A glutamate projects from a helix of the UPF0102 protein RSc3265 of Ralstonia nicotianae, beside a hydrophobic patch and a proline-containing loop. This surface is the site for a 122-residue nanobody. None of the designs has been made or assayed, and all structures and binding effects are computed.

Target sequence: MHAPQPAPSPPGAAATGEAAEDRALRYLQARGLSVIARNYRCKTGEIDLVMRDVAGTLVFVEVRARVARSAQRFGGAAASVTPAKQRRLIAAAEDFLAGHPGEVPACRFDVIAIDGTRIEWMRDAFGVEA

Starting nanobody: EVQLQASGGGFVQPGGSLRLSCAASGSISRVLYIGWFRQAPGKEREFVSAIALVFSGSSYYADSVKGRFTISRDNSKNTVYLQMNSLRAEDTATYYCAPGSRLFSPSDYTYWGQGTQVTVSS

Computed backbone of the complex, before any changes:
């Protein structure tokens, strides 16, 4: 008997971008986050998921269904978000926050990378400058 | 409405250092960024640096000041600082701080105060 592999991905469909977003949503909900918005779009960009953690932090989530460099997976490493994509995510978050009532809460950007049945959650994956 | 006051300017020789302060009075709870801008006589106001108040890990710099200037925040005093090192004559300008709603859109920084003069001369 061997040691278990890293925790398996939660249940969900594989293969499509919408299926990947559903899997990411359920994965994060199982870990205590609640959904605020899905597929938020504005002129300057879009956000796959806007979530809230138990502390009240807004979490802007980018879901990556496969590694952008290759169709073949390489060690399961999470893909980084390009600078251009980061700028679009930041702009969309700014637009979302302009519409948020009251005090602007603490915010962060997370990435969910999905590679087949594996899900990796990169908390606080990038800041405004990078 | 937020009020920002820039201070800490002065005269310094090339290679010297200054630290500017941007003190907020009133609530900054709706402010996403505090930005530093500068304007030399006869030139347009240009972006220098910004700090995000709500996002983690969050400073941005114009290329001309990267590696020489550092922006920081003291949350307990509602104050943002611009540490300026290795100053050059071309850094001579009036420096302003302003609240902003979009990091990469200078027109979205508003409510400019009087600024503070920085003069770099031998």
């Amino acid at each position: 008997m061997h040691a278990p592999q890293p925790a398996p991905s939660p249940p969900g469909a594989a293969a499509t971008g919408e299926a990947a977003e559903d899997r990411a949503l359920r994965y994060l909900q199982a870990r205590g986050l609640s959904v605020i918005a899905r597929n938020y779009r504005c002129k300057t960009g879009e956000i796959d998921l806007v979530m809230r953690d138990v502390a009240g932090t807004l979490v802007f989530v980018e879901v990556r269904a496969r590694v952008a460099r290759s169709a073949q997976r390489f060690g399961g490493a999470a893909a980084s978000v390009t600078p251009a994509k980061q700028r679009r995510l930041i702009a969309a978050a700014e637009d979302f926050l302009a519409g948020h009532p009251g005090e602007v809460p603490a915010c962060r950007f997370d990435v969910i990378a999905i590679d087949g049945t594996r899900i990796e959650w990169m908390r606080d994956a990038f800041g405004v400058e990078a | 409405e937020v009020q920002l006051q820039a201070s800490g300017g002065g005269f310094v020789q090339p290679g010297g250092s200054l630290r500017l302060s941007c003190a907020a009075s009133g609530s900054i709870s709706r402010v996403l960024y505090i930005g530093w801008f500068r304007q030399a006589p006869g030139k347009e106001r240009e972006f220098v640096s910004a700090i995000a108040l709500v996002f983690s890990g969050s400073s941005y710099y114009a290329d001309s000041v990267k590696g020489r200037f550092t922006i920081s925040r003291d949350n307990s005093k509602n104050t943002v600082y611009l540490q300026m090192n290795s100053l050059r004559a071309e850094d001579t300008a009036t420096y302003y701080c302003a609240p902003g709603s979009r990091l990469f859109s200078p027109s979205d920084y508003t409510y400019w105060g009087q600024g503070t003069q920085v003069t770099v001369s031998s």

Residues are numbered sequentially along each chain, not by an antibody scheme. Each candidate adds one change to the best design so far and is compared with it.

## Arg30Trp

Arg30Trp, in CDR1, is computed to be strongly unfavorable. The binder's arginine hydrogen-bonds to the backbone of target His100 and Gly102 and rests against target Val104. With tryptophan, the model finds no reliable binding mode. A rigid ring probably cannot reach the loop's carbonyl groups as the flexible arginine does.

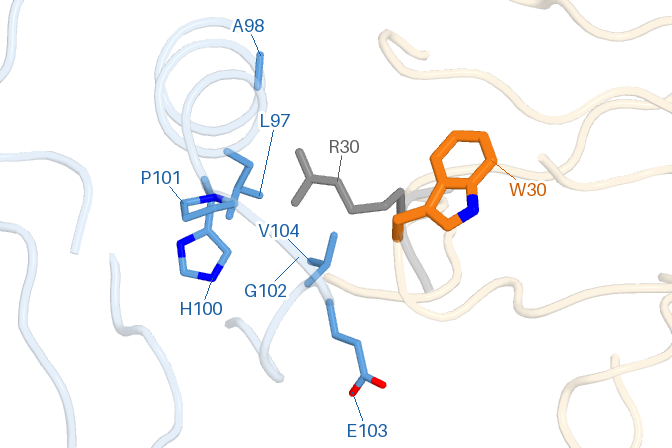
Arg30Trp beside target His100, Gly102 and Val104, with the old side chain in gray, the new one in orange and target residues in blue. The close-ups each come from a single predicted structure, whose polar contacts are dashed; the text counts only contacts that most of the models share.

## Ala52Ser

Ala52Ser, in CDR2, gives a large predicted loss. The alanine has no persistent contact with the target, yet the serine candidate cannot be placed with confidence. Contacts do not explain this, though a hydroxyl may disturb the loop's own packing.

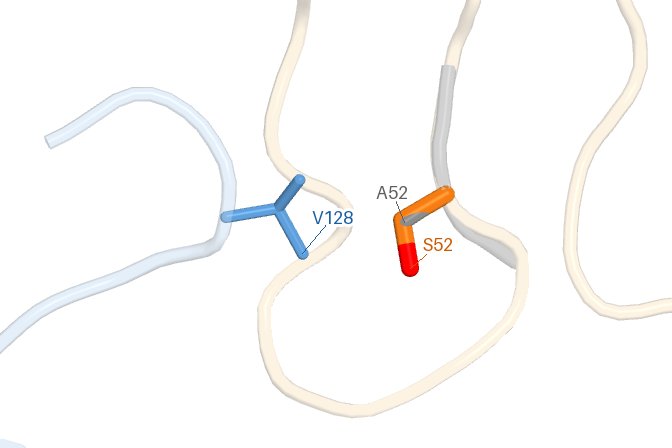
Ala52Ser near target Val128, with the candidate laid onto the earlier design's pose.

## Phe104Arg

With Phe104Arg, in CDR3, the nanobody is more likely to bind, by the model. The phenylalanine lies against target Arg87. The arginine stays there, despite their like charges, and adds hydrogen bonds to the backbone of target Glu129 and Ala130. Binder Ser58 also bonds to the backbone of target Val128, and binder Tyr60 meets target Glu129. Engaging the target's C-terminal tail appears to outweigh any repulsion, and the change is carried forward.

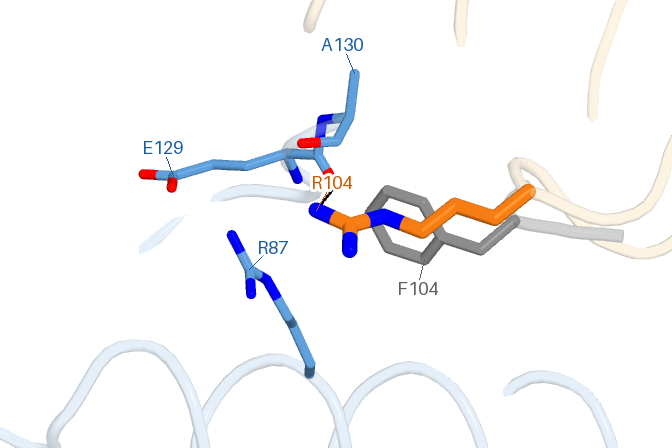
Phe104Arg with target Arg87, Glu129 and Ala130.

## Ser101Ala

Ser101Ala, also in CDR3, is predicted to be very harmful. Serine and alanine alike only graze target Glu94. The differences lie nearby: binder Leu103 loses its backbone hydrogen bond to Glu94, and binder Arg104 leaves target Arg87. The serine hydroxyl may help hold CDR3 in shape.

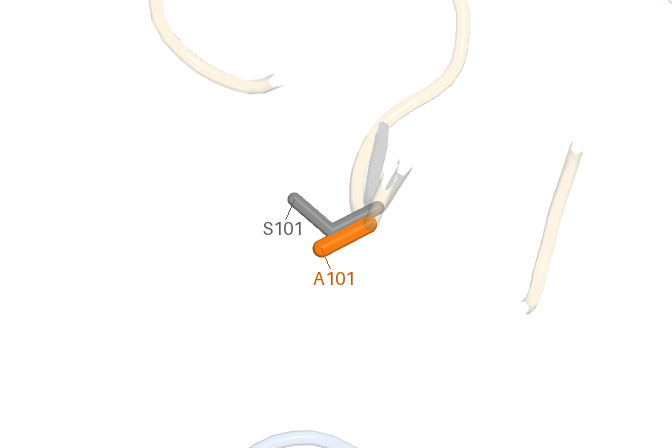
Ser101Ala, with no target residue close enough to be drawn.

## Arg30Met

A large predicted loss follows Arg30Met in CDR1. Methionine touches target Gly102, but arginine's hydrogen bonds to the backbone of target His100 and Gly102 are gone, as is its contact with target Val104. Methionine is long and flexible but has no side-chain donor, which suggests that the loop calls for arginine's polar tip.

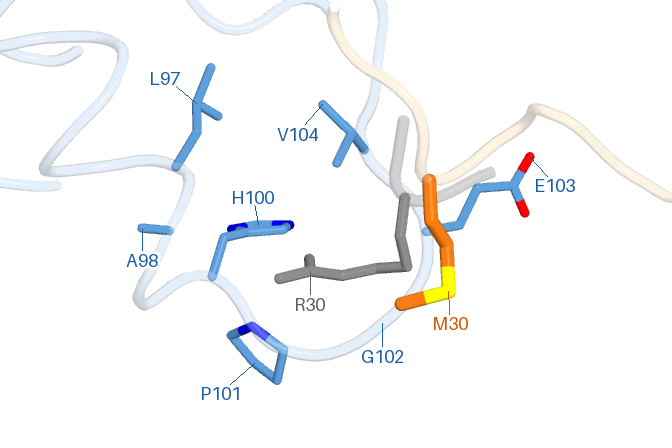
Arg30Met beside the target loop containing His100, Gly102 and Val104.

## Ser56Gly

The CDR2 change Ser56Gly leaves the nanobody much less likely to bind, by the model. The serine hydrogen-bonds to target Asp124, whereas the glycine candidate has no dependable pose. Glycine both removes the hydroxyl and frees the backbone, so a looser CDR2 could matter as much as the missing bond.

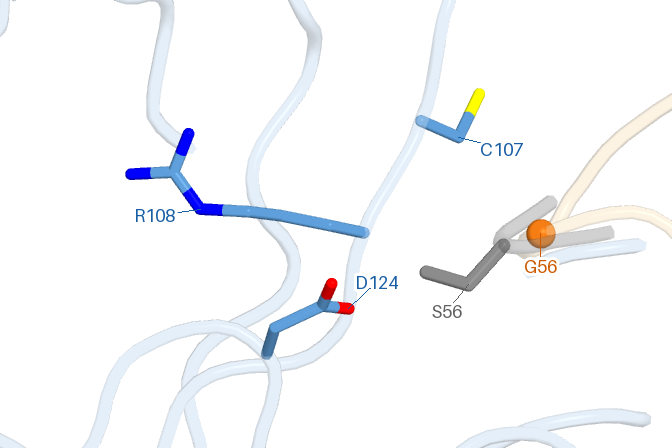
Ser56Gly near target Cys107, Arg108 and Asp124.

## Gly57Pro

Gly57Pro, at the next CDR2 position, is computed to be favorable. The glycine has no stable target contact, and the proline only brushes target Gly127. Binder Val54 gains a contact with target Pro105, while binder Arg30 parts from target Val104. Hydrogen bonds from binder Ser56 to target Asp124 and from binder Ser58 to target Val128 also disappear.

The contacts alone do not account for the predicted gain, which may come from proline stiffening the loop. The best design so far now carries Phe104Arg + Gly57Pro, and its Arg104 forms a salt bridge with target Glu129.

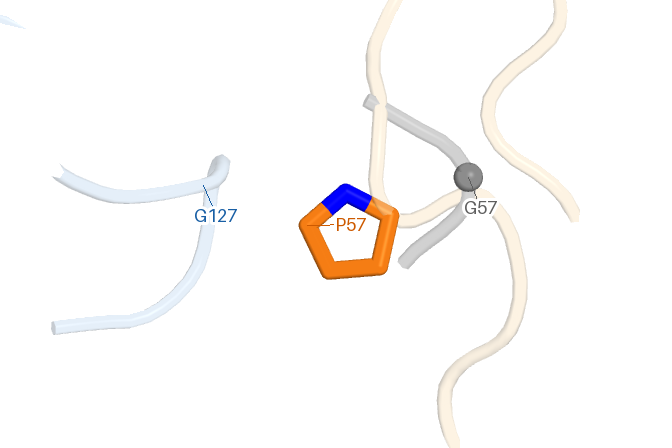
Gly57Pro next to target Gly127.

## Arg104Gly

Arg104Gly, in CDR3, is predicted to be very harmful. The salt bridge to target Glu129 disappears, and glycine makes no lasting contact in its place. Binder Leu103 picks up target Ala130, but binder Tyr33 loses target Val128. Without the arginine, the hold on the tail seems to loosen.

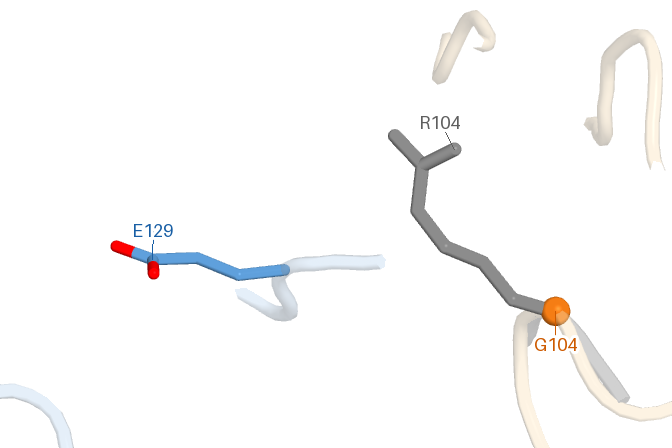
Arg104Gly with target Glu129.

## Leu32Gly

In CDR1, Leu32Gly brings a large predicted loss. The leucine sits among target Glu94, Leu97 and Val104, where the helix meets the following loop. With glycine, no convincing complex emerges. Removing the side chain probably leaves a hydrophobic gap and makes CDR1 more mobile.

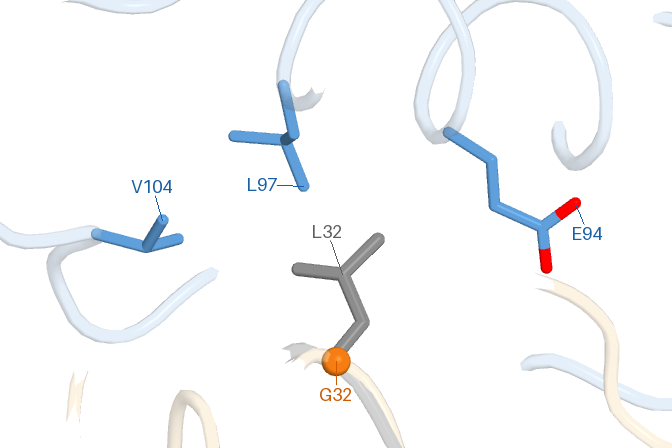
Leu32Gly with target Glu94, Leu97 and Val104, the candidate laid onto the earlier design's pose.

## Arg104Glu

Reversing the CDR3 charge with Arg104Glu is computed to be strongly unfavorable. The glutamate cannot keep the salt bridge to target Glu129 and makes only glancing contact with target Arg87. A new contact between binder Phe55 and target Ala93 does not compensate. The acidic tail, rather than Arg87, appears to set the preferred charge here.

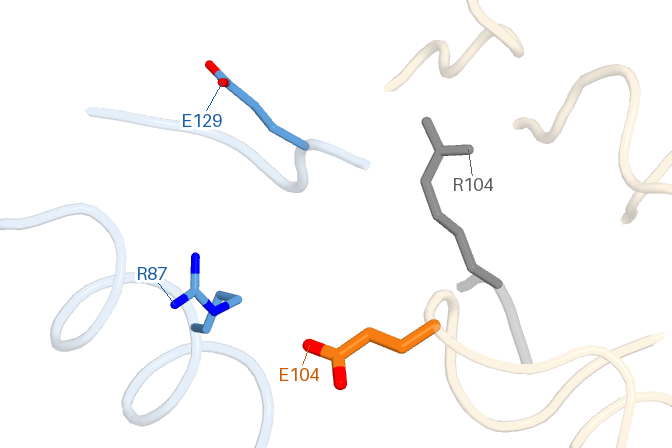
Arg104Glu with target Arg87 and Glu129.

## Ile28Thr

Ile28Thr, in CDR1, is predicted to be harmless, with no clear gain. Neither side chain has a sustained contact with the target. Both are beta-branched, so threonine may preserve the local backbone while adding polarity. The best design so far keeps Ile28.

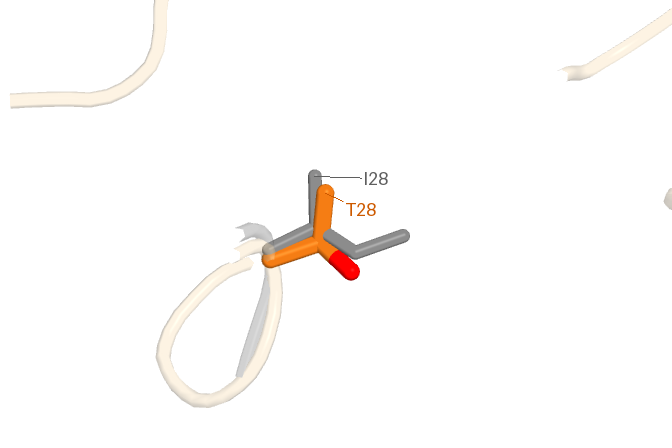
Ile28Thr, with no target residue near enough to be drawn.

## Arg104Leu

The CDR3 candidate Arg104Leu is less likely to bind, by the model. Leucine trades the salt bridge to target Glu129 for nonpolar contact with target Ala130. Binder Arg102 switches its salt bridge from target Glu94 to Asp95, and binder Leu103 forms a backbone hydrogen bond to Glu94. These contacts may explain why the predicted loss is smaller than with glycine or glutamate.

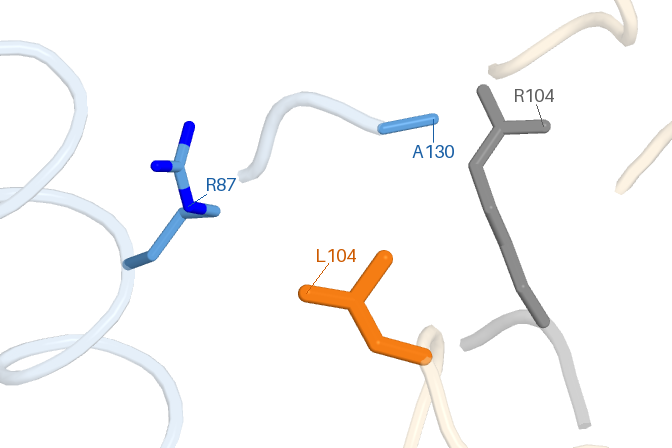
Arg104Leu with target Arg87 and Ala130, the old binder laid onto the new pose.

## Phe55Trp

Phe55Trp, in CDR2, is computed to be strongly unfavorable. The phenylalanine occupies a hydrophobic pocket formed by target Leu97, Cys107, Phe109 and Val128. Tryptophan keeps these neighbors and also reaches target Phe60, Ala93 and Arg108. The wider contact does not explain the result, but the larger ring may crowd the pocket or bury its polar nitrogen without a partner.

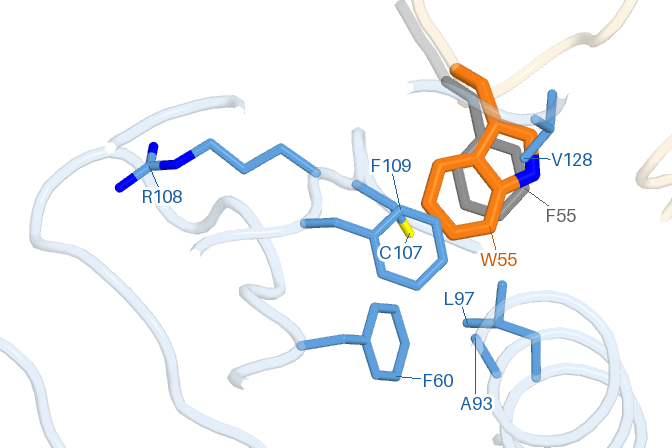
Phe55Trp among target Phe60, Ala93, Leu97, Cys107, Arg108, Phe109 and Val128.

## Tyr33Phe

For Tyr33Phe, in CDR1, the predicted loss is large. The tyrosine hydrogen-bonds to target Glu94 and lies against both that residue and target Val128. Phenylalanine lacks only the hydroxyl, yet the model can no longer settle on a pose. This points to the bond with the Glu94 carboxylate as an anchor.

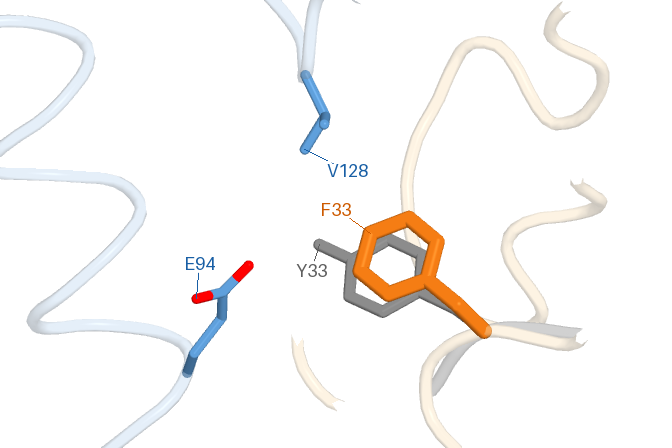
Tyr33Phe with target Glu94 and Val128.

## Tyr33Pro

Tyr33Pro is predicted to be very harmful. This candidate also lacks a trustworthy pose. Proline offers neither the hydroxyl for target Glu94 nor the aromatic ring that spans Glu94 and target Val128, and it may distort the end of CDR1.

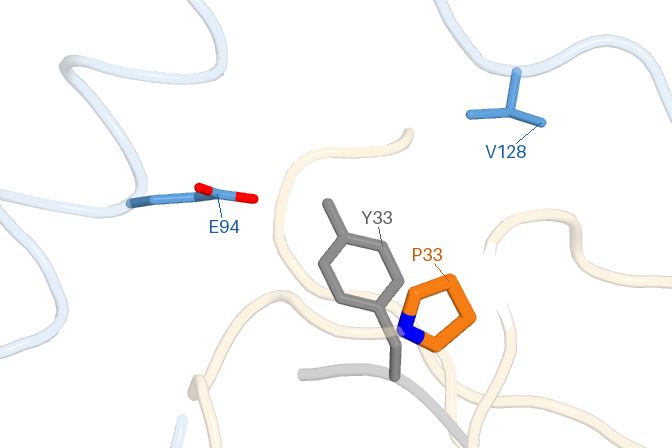
Tyr33Pro with target Glu94 and Val128.

## Arg104Ser

Arg104Ser makes the nanobody far less likely to bind, by the model. The short, neutral serine gives up the CDR3 salt bridge to target Glu129 and scarcely reaches target Ala130. As with glycine, binder Tyr33 loses contact with target Val128. Polarity without length or positive charge seems insufficient.

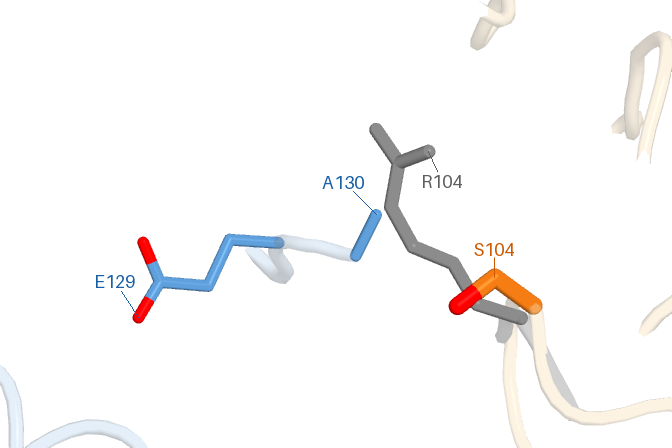
Arg104Ser near target Glu129 and Ala130.

## Leu32Ile

The computed effect of Leu32Ile, in CDR1, is about neutral. Isoleucine keeps leucine's contact with target Leu97 but not those with target Glu94 and Val104. Binder Arg30 also loses a hydrogen bond to the backbone of target Ala98, and binder Tyr33 parts from target Val128. Set against the glycine result, this suggests that hydrophobic bulk at Leu97 matters more than exact shape. Leucine is retained.

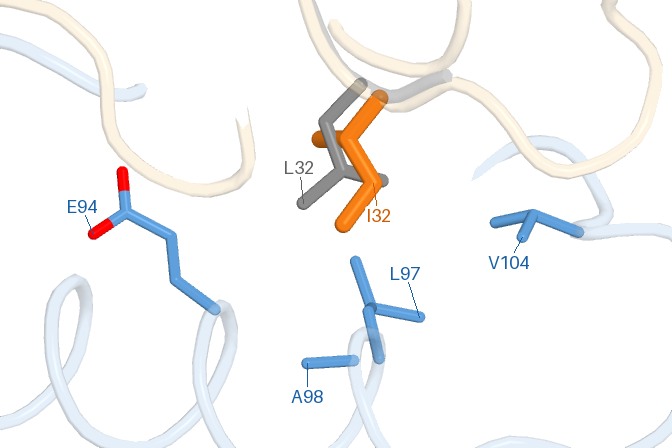
Leu32Ile with target Glu94, Leu97, Ala98 and Val104.

## Arg30Glu

Arg30Glu, in CDR1, is computed to be unfavorable. In the best design so far, the arginine hydrogen-bonds to the backbone of target Ala98, His100 and Gly102. Glutamate still touches Gly102 but cannot donate to carbonyl groups, and binder Val54 loses its packing against target Cys107. Missing donors fit every replacement tried here. The contacts do not explain why glutamate costs less than methionine or tryptophan, which were tried on earlier designs.

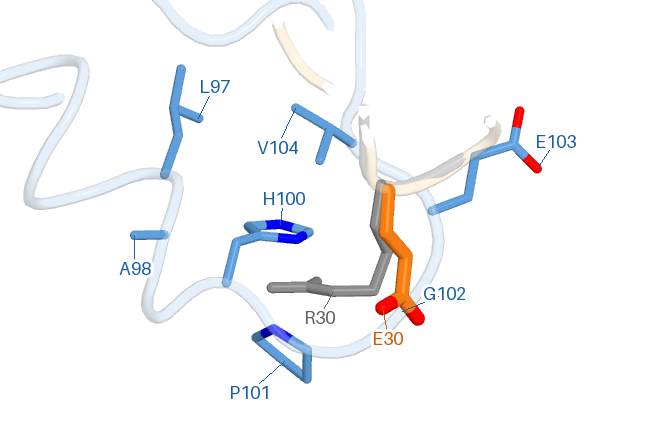
Arg30Glu beside target Ala98, His100 and Gly102.

## The best design and what the target favors

The best design overall carries Gly57Pro + Phe104Arg. By the model, it is much more likely to bind than the starting nanobody, and its interface is predicted with confidence.

Final nanobody: EVQLQASGGGFVQPGGSLRLSCAASGSISRVLYIGWFRQAPGKEREFVSAIALVFSPSSYYADSVKGRFTISRDNSKNTVYLQMNSLRAEDTATYYCAPGSRLRSPSDYTYWGQGTQVTVSS

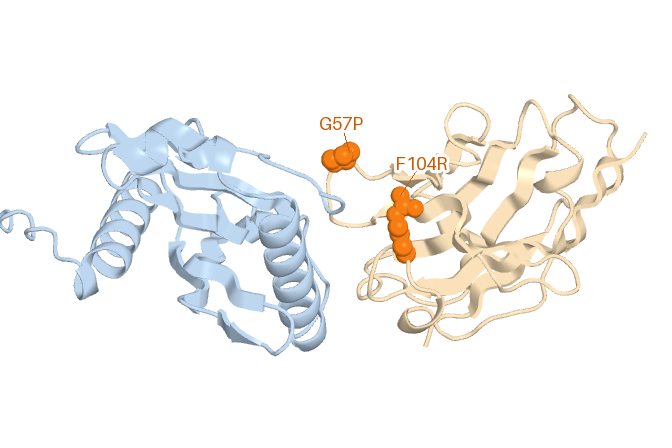
The final complex, with the target in pale blue, the binder in pale orange and the side chains that differ from the start as orange spheres.

At the center of the site, the predictions favor a tyrosine at binder position 33, whose hydroxyl pairs with target Glu94. The hydrophobic patch around target Leu97 suits leucine or isoleucine at binder position 32 and phenylalanine at 55. Backbone hydrogen bonds from binder Ser29 to target Val104 and from binder Val54 to target Cys107, and a salt bridge from binder Arg102 to Glu94, complete this region, although those binder positions are not varied.

At the edges, the predictions favor arginine at binder position 30, for the backbone of target Ala98, His100 and Gly102, and at binder position 104, for target Glu129. They also favor binder Ala52, Ser56, Pro57 and Ser101, which have little direct contact and may shape the loops.

The changes to avoid, by the model, are neutral or acidic replacements for binder Arg30 or Arg104, loss of the Tyr33 hydroxyl, tryptophan at 55, and glycine at 32 or 56. Small changes at 52 and 101 are also predicted to be very harmful, so a residue with little target contact is not necessarily free to vary.